A tryptophan marks one end of the binding site on this four helix bundle protein from the Patescibacteria group. From there, a helical surface of arginines, lysines and hydrophobic side chains runs to a pair of phenylalanines near the N-terminus.

Target sequence: MRTFRFLELPVYKDGKSFYRKCLFLTKNLNKQYWELGDQLRRAALSVCLNIAEGSAKYSDKDFKRFLENSLGSINEAIACLDIAYDNSLIKKATYEDLKVLAESITKQLEGLAKKLRSS

Starting design, a 69-residue minibinder: MDDPEARAIYRRIASYARLPEPSDEQIEEAARLYEEARRRGFRPEFLEVLALILEQLLFQQAERRARRQ

Co-folded model of the target and the binder:
């Protein structure tokens, strides 16, 4: 019936917003930072794809594993953003806004994973 | 997933995004699969997911080509 139910999840919508912002801020990086930009974009996309893949699983155990992978991806993206900020590639306001969004995504992922916790 | 054709398209395109360096041929196939999904009238929300993945693949391709001298 409902193919791709993850599309309606608030955390997936927030993940897409986070990814698109990372894509925008990295599209004009100097070539010495292309690898950093690539790492950030890939990490941000992985947040979304792990939610999508996990939501397609029949078992809560498997879904939880994908949510944990998504948490790892958001942490990786934040590490890339921290390095970008330290190298003056993004403004403080942009960095802080992305951190707030990443924190919201993290809390939502943890809440979903907690709901799936087996006793 | 209830729609096996949509699932197959998604899995193929997403598998290329997991590769550290997808080939030009793989990226071009992802683009063709996206256009097929559009022609078949899959839900806009699903098409947006495929577009998200394809956009990253195309970005990688463009950067790789720009790195060549």
């Amino acid at each position: 019936m409902r193919t791709f139910r993850f599309l309606e999840l608030p955390v997936y919508k927030d993940g897409k917003s986070f990814y698109r912002k990372c894509l925008f801020l990295t599209k004009n990086l100097n070539k010495q930072y292309w690898e950093l930009g690539d790492q950030l974009r890939r990490a941000a996309l992985s947040v979304c794809l792990n939610i999508a893949e996990g939501s397609a699983k029949y078992s809560d155990k498997d879904f939880k594993r994908f949510l944990e992978n998504s948490l790892g991806s958001i942490n990786e993206a934040i590490a890339c953003l921290d390095i970008a900020y330290d190298n003056s590639l993004i403004k403080k306001a942009t960095y802080e806004d992305l951190k707030v969004l990443a924190e919201s995504i993290t809390k939502q992922l943890e809440g979903l994973a907690k709901k799936l916790r087996s006793s | 997933m209830d729609d096996p054709e949509a699932r197959a398209i998604y899995r193929r395109i997403a598998s290329y995004a997991r590769l550290p360096e997808p080939s030009d041929e793989q990226i071009e196939e992802a683009a063709r699969l996206y256009e097929e999904a559009r022609r078949r009238g899959f839900r806009p929300e699903f098409l947006e997911v495929l577009a998200l993945i394809l956009e990253q693949l195309l970005f990688q391709q463009a950067e790789r080509r720009a790195r060549r001298q």

All structures and outcomes here were computed, and none was checked by experiment.

The binder's third helix initially lay along the site, reaching from the target's Phe4 to its Trp34, while the first helix added contacts at the target's Phe4 and Glu53. Each round mutated the current lead, meaning the best binder so far, and was compared with it.

## Round 1: Position 3

Asp3 to Ser was predicted to be neutral and was not kept. The aspartate, in the first helix, had only grazed the target's Thr3, and serine made no consistent contact, so little was probably at stake.

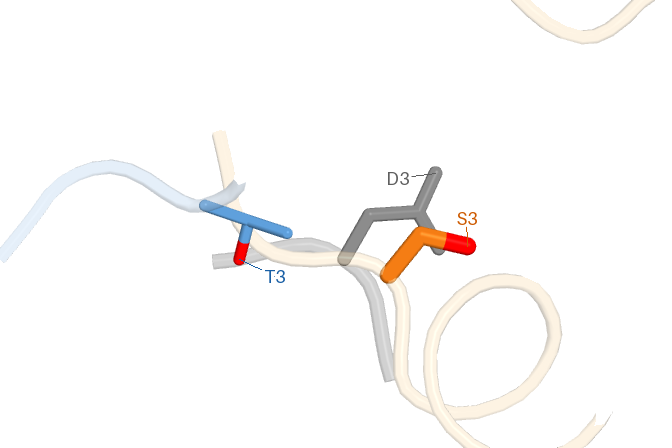
Asp3 to Ser near the target's Thr3, with the old side chain gray, the new one orange and the target blue. Throughout, dashed lines are the polar contacts of just the one model drawn; the text follows the consensus of the predictions, so the two can differ.

## Round 2: Positions 1, 3, 56 and 67

Met1 to Phe, Asp3 to Leu, Gln56 to Ala and Arg67 to Glu together ranked worse, with no reliable pose. Met1 had rested on the target's Phe4, Gln56 on its Arg41 and Leu45, and Arg67 on its Trp34. Alanine could hardly fill the glutamine's space, but no single cause was isolated.

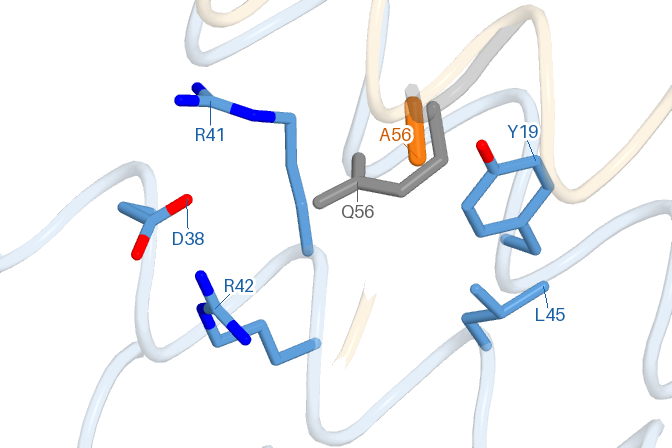
Gln56 to Ala beside the target's Arg41 and Leu45.

## Round 3: Positions 1 and 59

With Met1 to Val and Phe59 to Glu, predicted affinity decreased sharply, and the binder could not be placed with confidence. Phe59, in the third helix, had covered the target's Leu23, Lys27 and Arg41. A carboxylate may suit their nonpolar portions poorly, although shortening Met1 could also have contributed.

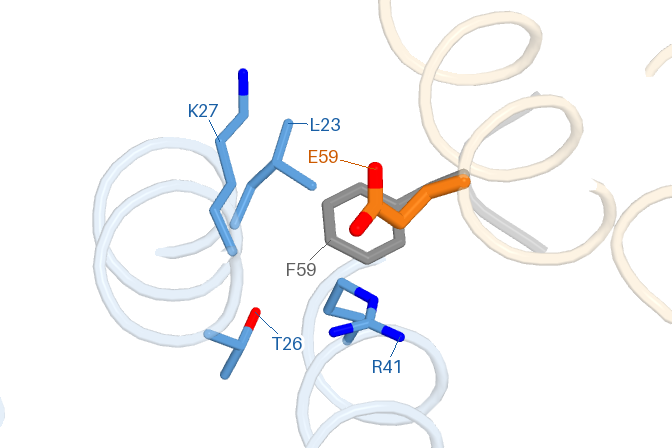
Phe59 to Glu near the target's Leu23, Lys27 and Arg41.

## Round 4: Positions 10, 20, 45 and 52

Tyr10 to Phe, Pro20 to Asp, Glu45 to Met and Leu52 to Gln gave a far poorer predicted binder, with an uncertain pose. The set removed the hydroxyl of a tyrosine hydrogen-bonded to the target's Glu53. It also put a polar amide where leucine had nestled against the target's Lys16, Tyr19 and Arg20. Either might have been costly.

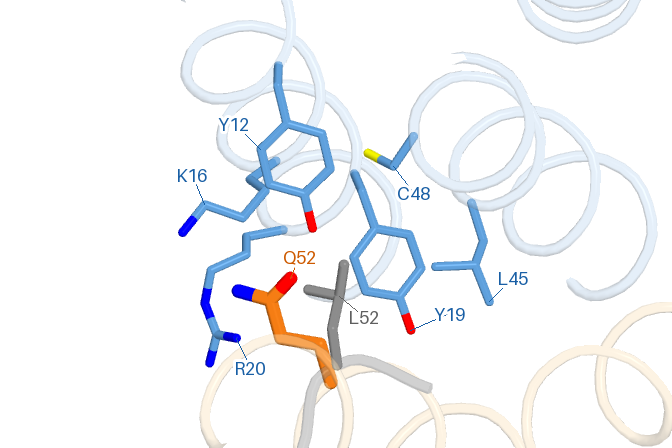
Leu52 to Gln among the target's Lys16, Tyr19 and Arg20.

## Round 5: Position 18

Arg18 to Phe was predicted to be deleterious. The first helix gave up a salt bridge to the target's Glu53 for packing against its Leu49, which suggests that the charge pair was worth more.

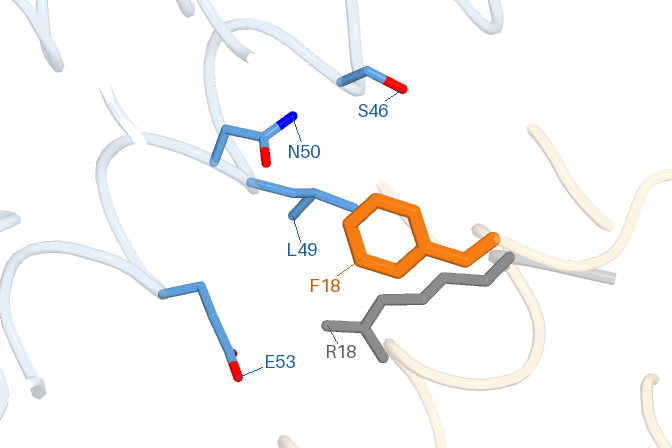
Arg18 to Phe near the target's Leu49 and Glu53.

## Round 6: Positions 10, 55, 60 and 63

The predicted effect of Tyr10 to His, Glu55 to Ala, Gln60 to Glu and Glu63 to Pro was strongly negative, and no dependable pose emerged. Glu55 and Glu63 had formed salt bridges with the target's Arg20 and Arg41, respectively. Besides removing both acids, the set placed proline, which lacks a backbone NH, within the third helix.

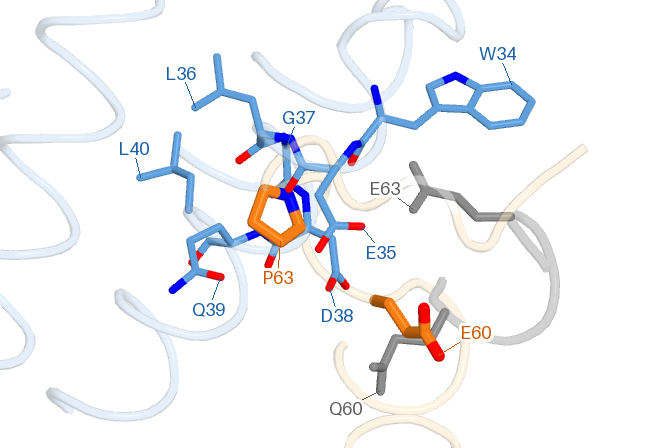
Glu63 to Pro and Gln60 to Glu, overlaid on the earlier pose, near the target's Trp34 and Asp38.

## Round 7: Positions 48 and 59

Glu48 to Tyr with Phe59 to Met ranked worse. Methionine kept all three of the phenylalanine's partners, whereas tyrosine replaced a salt bridge to the target's Lys16 with a hydrogen bond to its Arg20. The lost charge is a plausible but unproven cause.

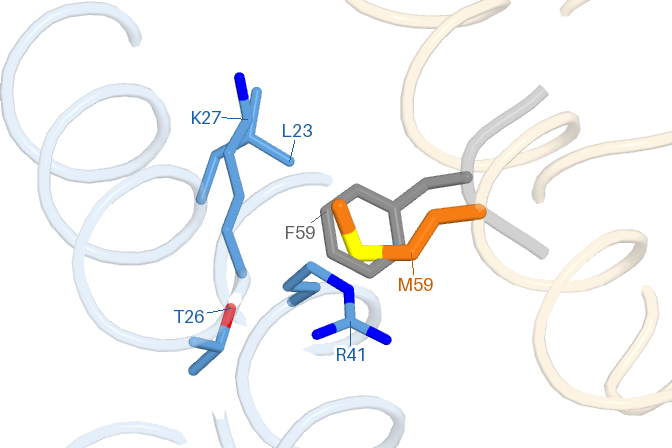
Phe59 to Met against the target's Leu23, Lys27 and Arg41.

## Round 8: Positions 6 and 59

Ala6 to Ser and Phe59 to Leu left predicted affinity about level, so the starting design remained the current lead. Serine still touched the target's Phe4. Leucine retained the target's Arg41 but let go of its Leu23 and Lys27, hinting that the ring was dispensable.

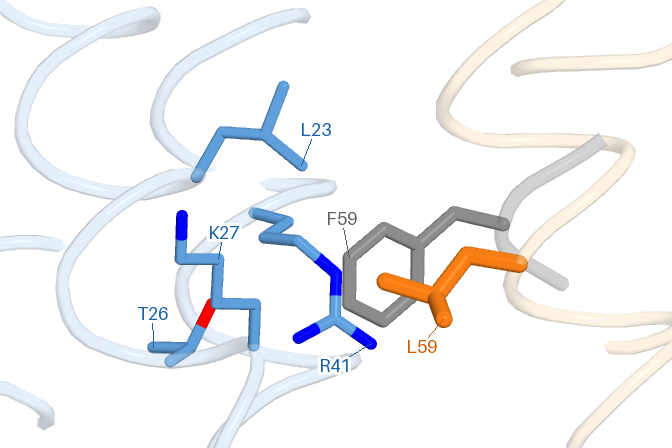
Phe59 to Leu with the target's Leu23, Lys27 and Arg41.

## Round 9: Positions 3, 55, 59 and 67

Asp3 to Val, Glu55 to Leu, Phe59 to Ile and Arg67 to Met were jointly predicted to be highly deleterious. No trustworthy pose was found. Leucine could not reproduce Glu55's salt bridge to the target's Arg20, but the four effects could not be separated.

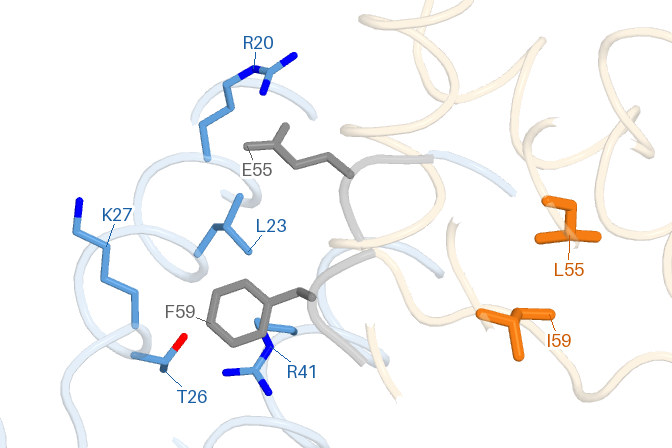
Phe59 to Ile and Glu55 to Leu, overlaid on the earlier pose, near the target's Arg20, Leu23 and Arg41.

## Round 10: Position 59

Phe59 to Val increased predicted affinity, and this variant became the current lead. Of the ring's three partners, valine kept only the target's Arg41. The binder's Ile53 gained packing on the target's Leu45, and its Glu63 no longer sat close to the like-charged target Asp38. A smaller side chain may have let the helix settle, though both shifts also occurred in neutral round 8 and cannot fully explain the gain.

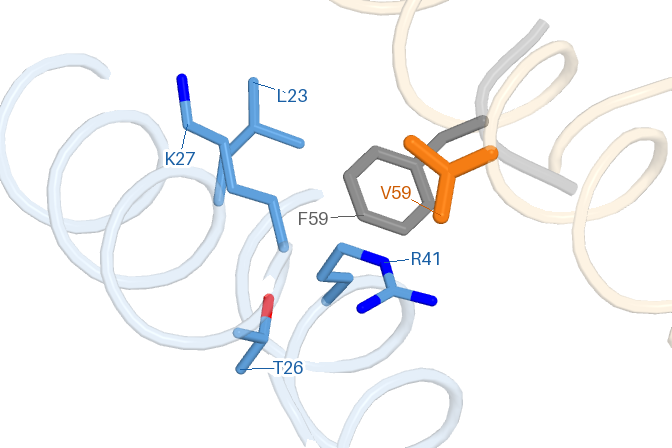
Phe59 to Val with the target's Leu23, Lys27 and Arg41.

## Round 11: Positions 49 and 63

Val49 to Ala plus Glu63 to Ile made a poorer predicted binder. Alanine, like valine, only brushed the target's Leu7 and Tyr12. Isoleucine preserved packing on the target's Trp34 but lost the salt bridge to its Arg41, perhaps the larger cost.

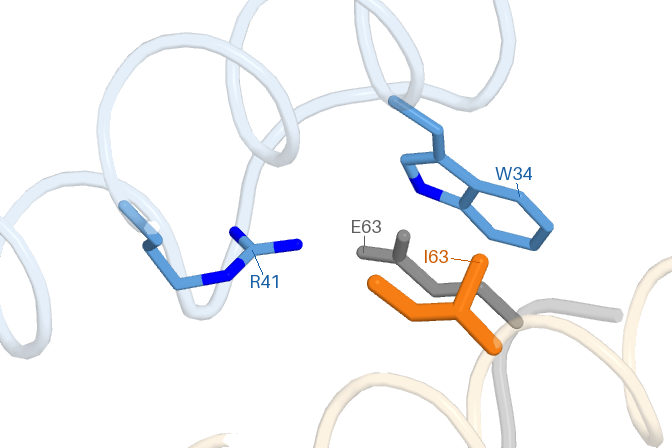
Glu63 to Ile beside the target's Trp34 and Arg41.

## Round 12: Position 53

Ile53 to Trp ranked far worse and left the pose unresolved. Isoleucine had fitted against the target's Leu45 and Leu49, where there was probably too little room for an indole.

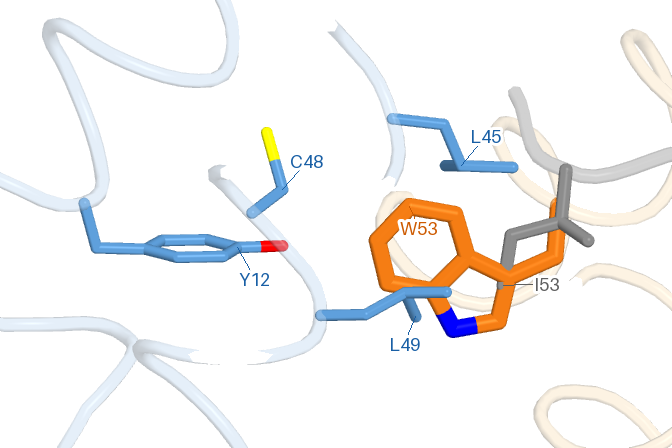
Ile53 to Trp near the target's Leu45 and Leu49.

## Round 13: Position 63

Glu63 to Lys caused a large decrease in predicted affinity, without a credible pose. Glutamate had lain on the target's Trp34 and paired with its Arg41. Reversing the charge likely turned that attraction into repulsion.

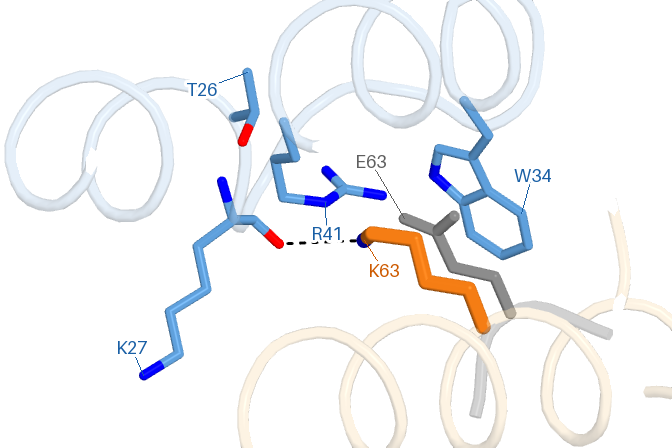
Glu63 to Lys near the target's Trp34 and Arg41.

## Round 14: Positions 3 and 49

Asp3 to Glu with Val49 to Phe was predicted to be strongly beneficial, and both were carried forward. Glutamate now rested on the target's Thr3. Where valine had made only glancing contact, phenylalanine reached the target's Phe6, Tyr12, Leu49 and Ala52. Filling this hydrophobic patch seems the likelier explanation, although neither mutation was tried alone.

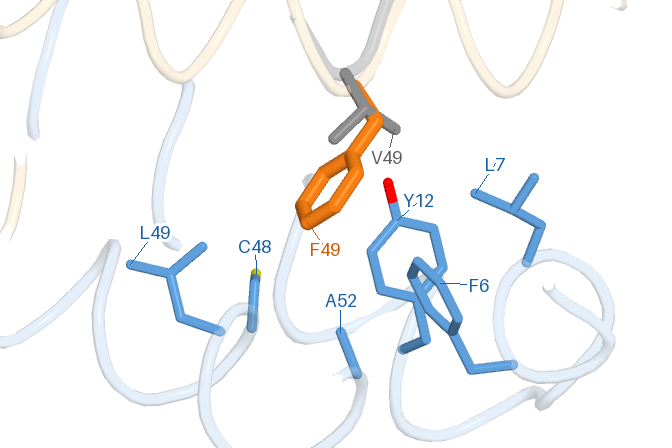
Val49 to Phe among the target's Phe6, Tyr12, Leu49 and Ala52.

## Round 15: Positions 17, 43, 48 and 49

Ala17 to Val, Arg43 to Ser, Glu48 to Asp and Phe49 to Leu had a positive predicted effect, giving a new current lead. Previously marginal, position 17 now packed on the target's Leu45 and, along with the binder's loop residues Leu19 and Pro20, made backbone hydrogen bonds with the target's Arg42.

Asp48 preserved salt bridges to the target's Lys16 and Arg20. Ser43 lost a bridge to the target's Glu8, and the binder's Leu49 kept only the target's Ala52. The new contacts may have outweighed these losses, but the credit belonged to the whole set.

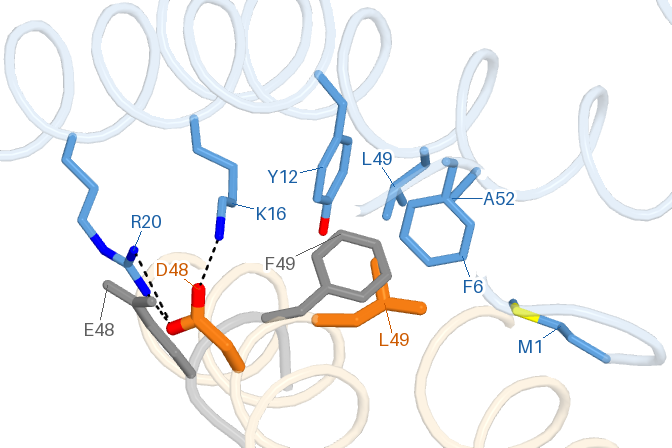
Phe49 to Leu and Glu48 to Asp with the target's Lys16, Arg20 and Ala52.

## Round 16: Position 60

Gln60 to Asn was a much poorer predicted binder. Glutamine had merely skimmed the target's Asp38 and Arg42, while asparagine hydrogen-bonded to its Asp38 and Arg41. However, the binder's Leu49 and Leu52 lost the target's Ala52 and Cys48, respectively. The shorter amide may have gained its bonds at the expense of packing farther along the helix.

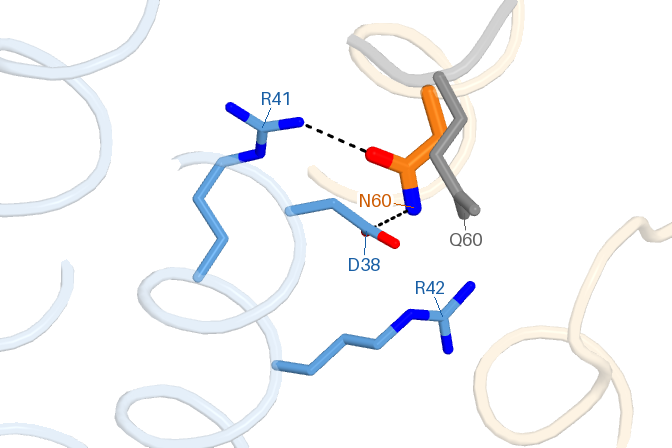
Gln60 to Asn near the target's Asp38, Arg41 and Arg42.

## Round 17: Positions 46 and 63

Phe46 to Trp combined with Glu63 to Lys ranked far worse. Tryptophan still packed on the target's Phe4, and lysine on its Trp34, but the salt bridge to its Arg41 was gone. Given round 13, the charge reversal could have been enough.

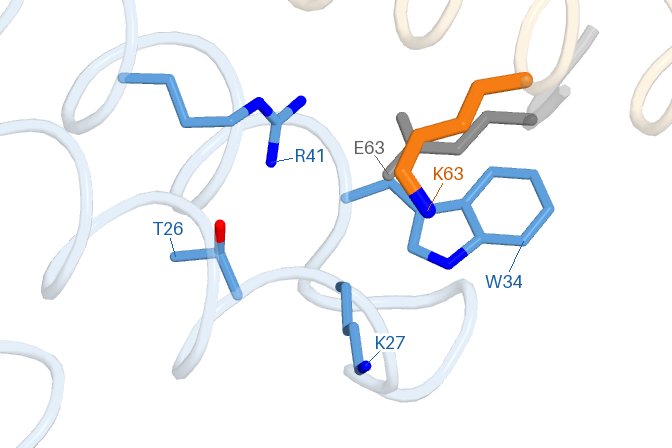
Glu63 to Lys beside the target's Trp34 and Arg41.

## Round 18: Positions 3 and 52

For Glu3 to Lys and Leu52 to Phe, the predicted effect was strongly negative. Position 3 moved from the target's Met1 to its Thr3. Phenylalanine added the target's Arg20 and Leu45 but lost its Cys48 and a backbone hydrogen bond with its Tyr19. The ring may have displaced the helix, though its effect was not isolated.

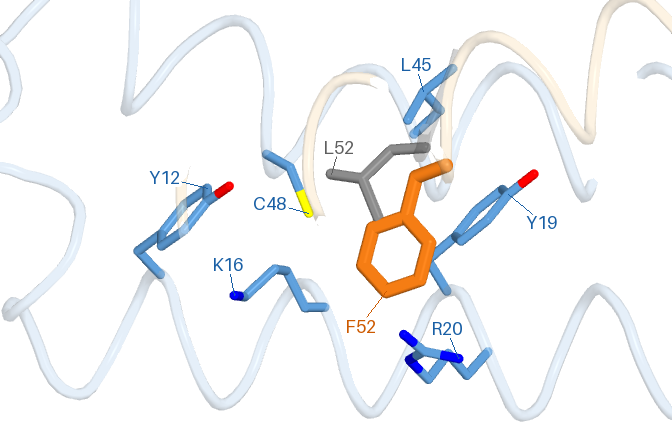
Leu52 to Phe among the target's Lys16, Tyr19, Arg20 and Leu45.

## Round 19: Position 52

Predicted affinity decreased with Leu52 to Val. Valine kept the target's Lys16 and Tyr19 but no longer reached its Cys48, and the binder's Tyr10 lost hold of the target's Glu53. The side chain was probably too short for this space.

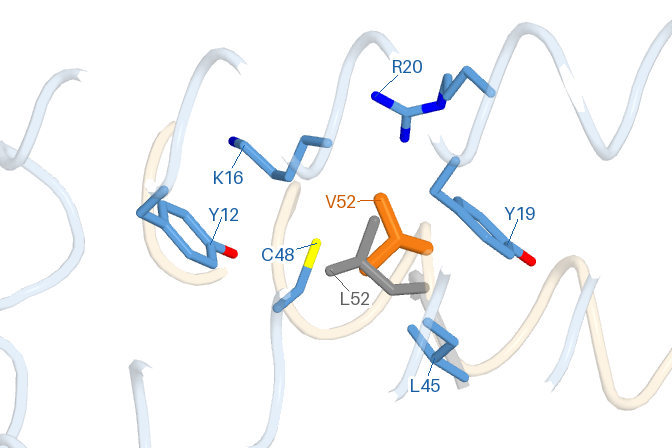
Leu52 to Val near the target's Lys16, Tyr19 and Cys48.

## What the target wants

The round 15 design was the overall best and ranked far better than the start, with a confidently modelled interface. It carried Glu3, Val17, Ser43, Asp48, Leu49 and Val59.

Final design: MDEPEARAIYRRIASYVRLPEPSDEQIEEAARLYEEARRRGFSPEFLDLLALILEQLLVQQAERRARRQ

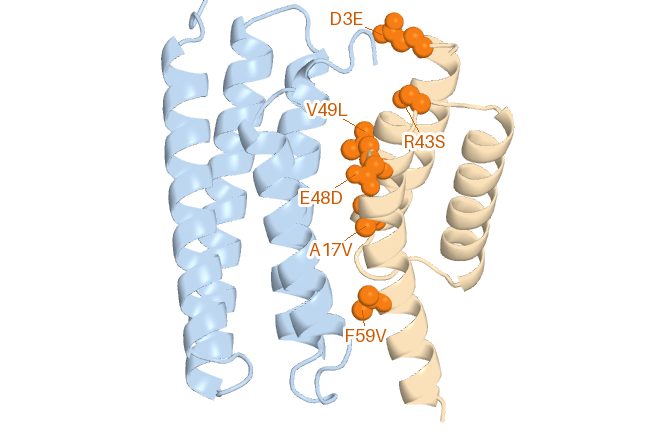
The final complex, with the target pale blue, the binder pale orange and side chains that differ from the start as orange spheres.

The predictions favor well-fitted hydrophobic side chains along the binder's third helix: leucine at 52 against the target's Tyr19 and Cys48, isoleucine at 53 against its Leu49, and a compact valine at 59 against its Lys27 and Arg41. Leucine or phenylalanine at 49 appeared in the improved designs, and Phe46 covered the target's Phe4 in the final model.

Around this core, the predictions favor complementary charges: acids at binder positions 48, 55 and 63 for the target's Lys16, Arg20 and Arg41, and arginine at 18 for its Glu53. In the final model, Tyr10 and Gln56 supplied hydrogen bonds, and the backbone around binder positions 17 to 20 engaged the target's Arg42.

The clearest things to avoid, according to the predictions, are lysine at 63, tryptophan at 53, phenylalanine in place of Arg18, and shortening Leu52 to valine or Gln60 to asparagine.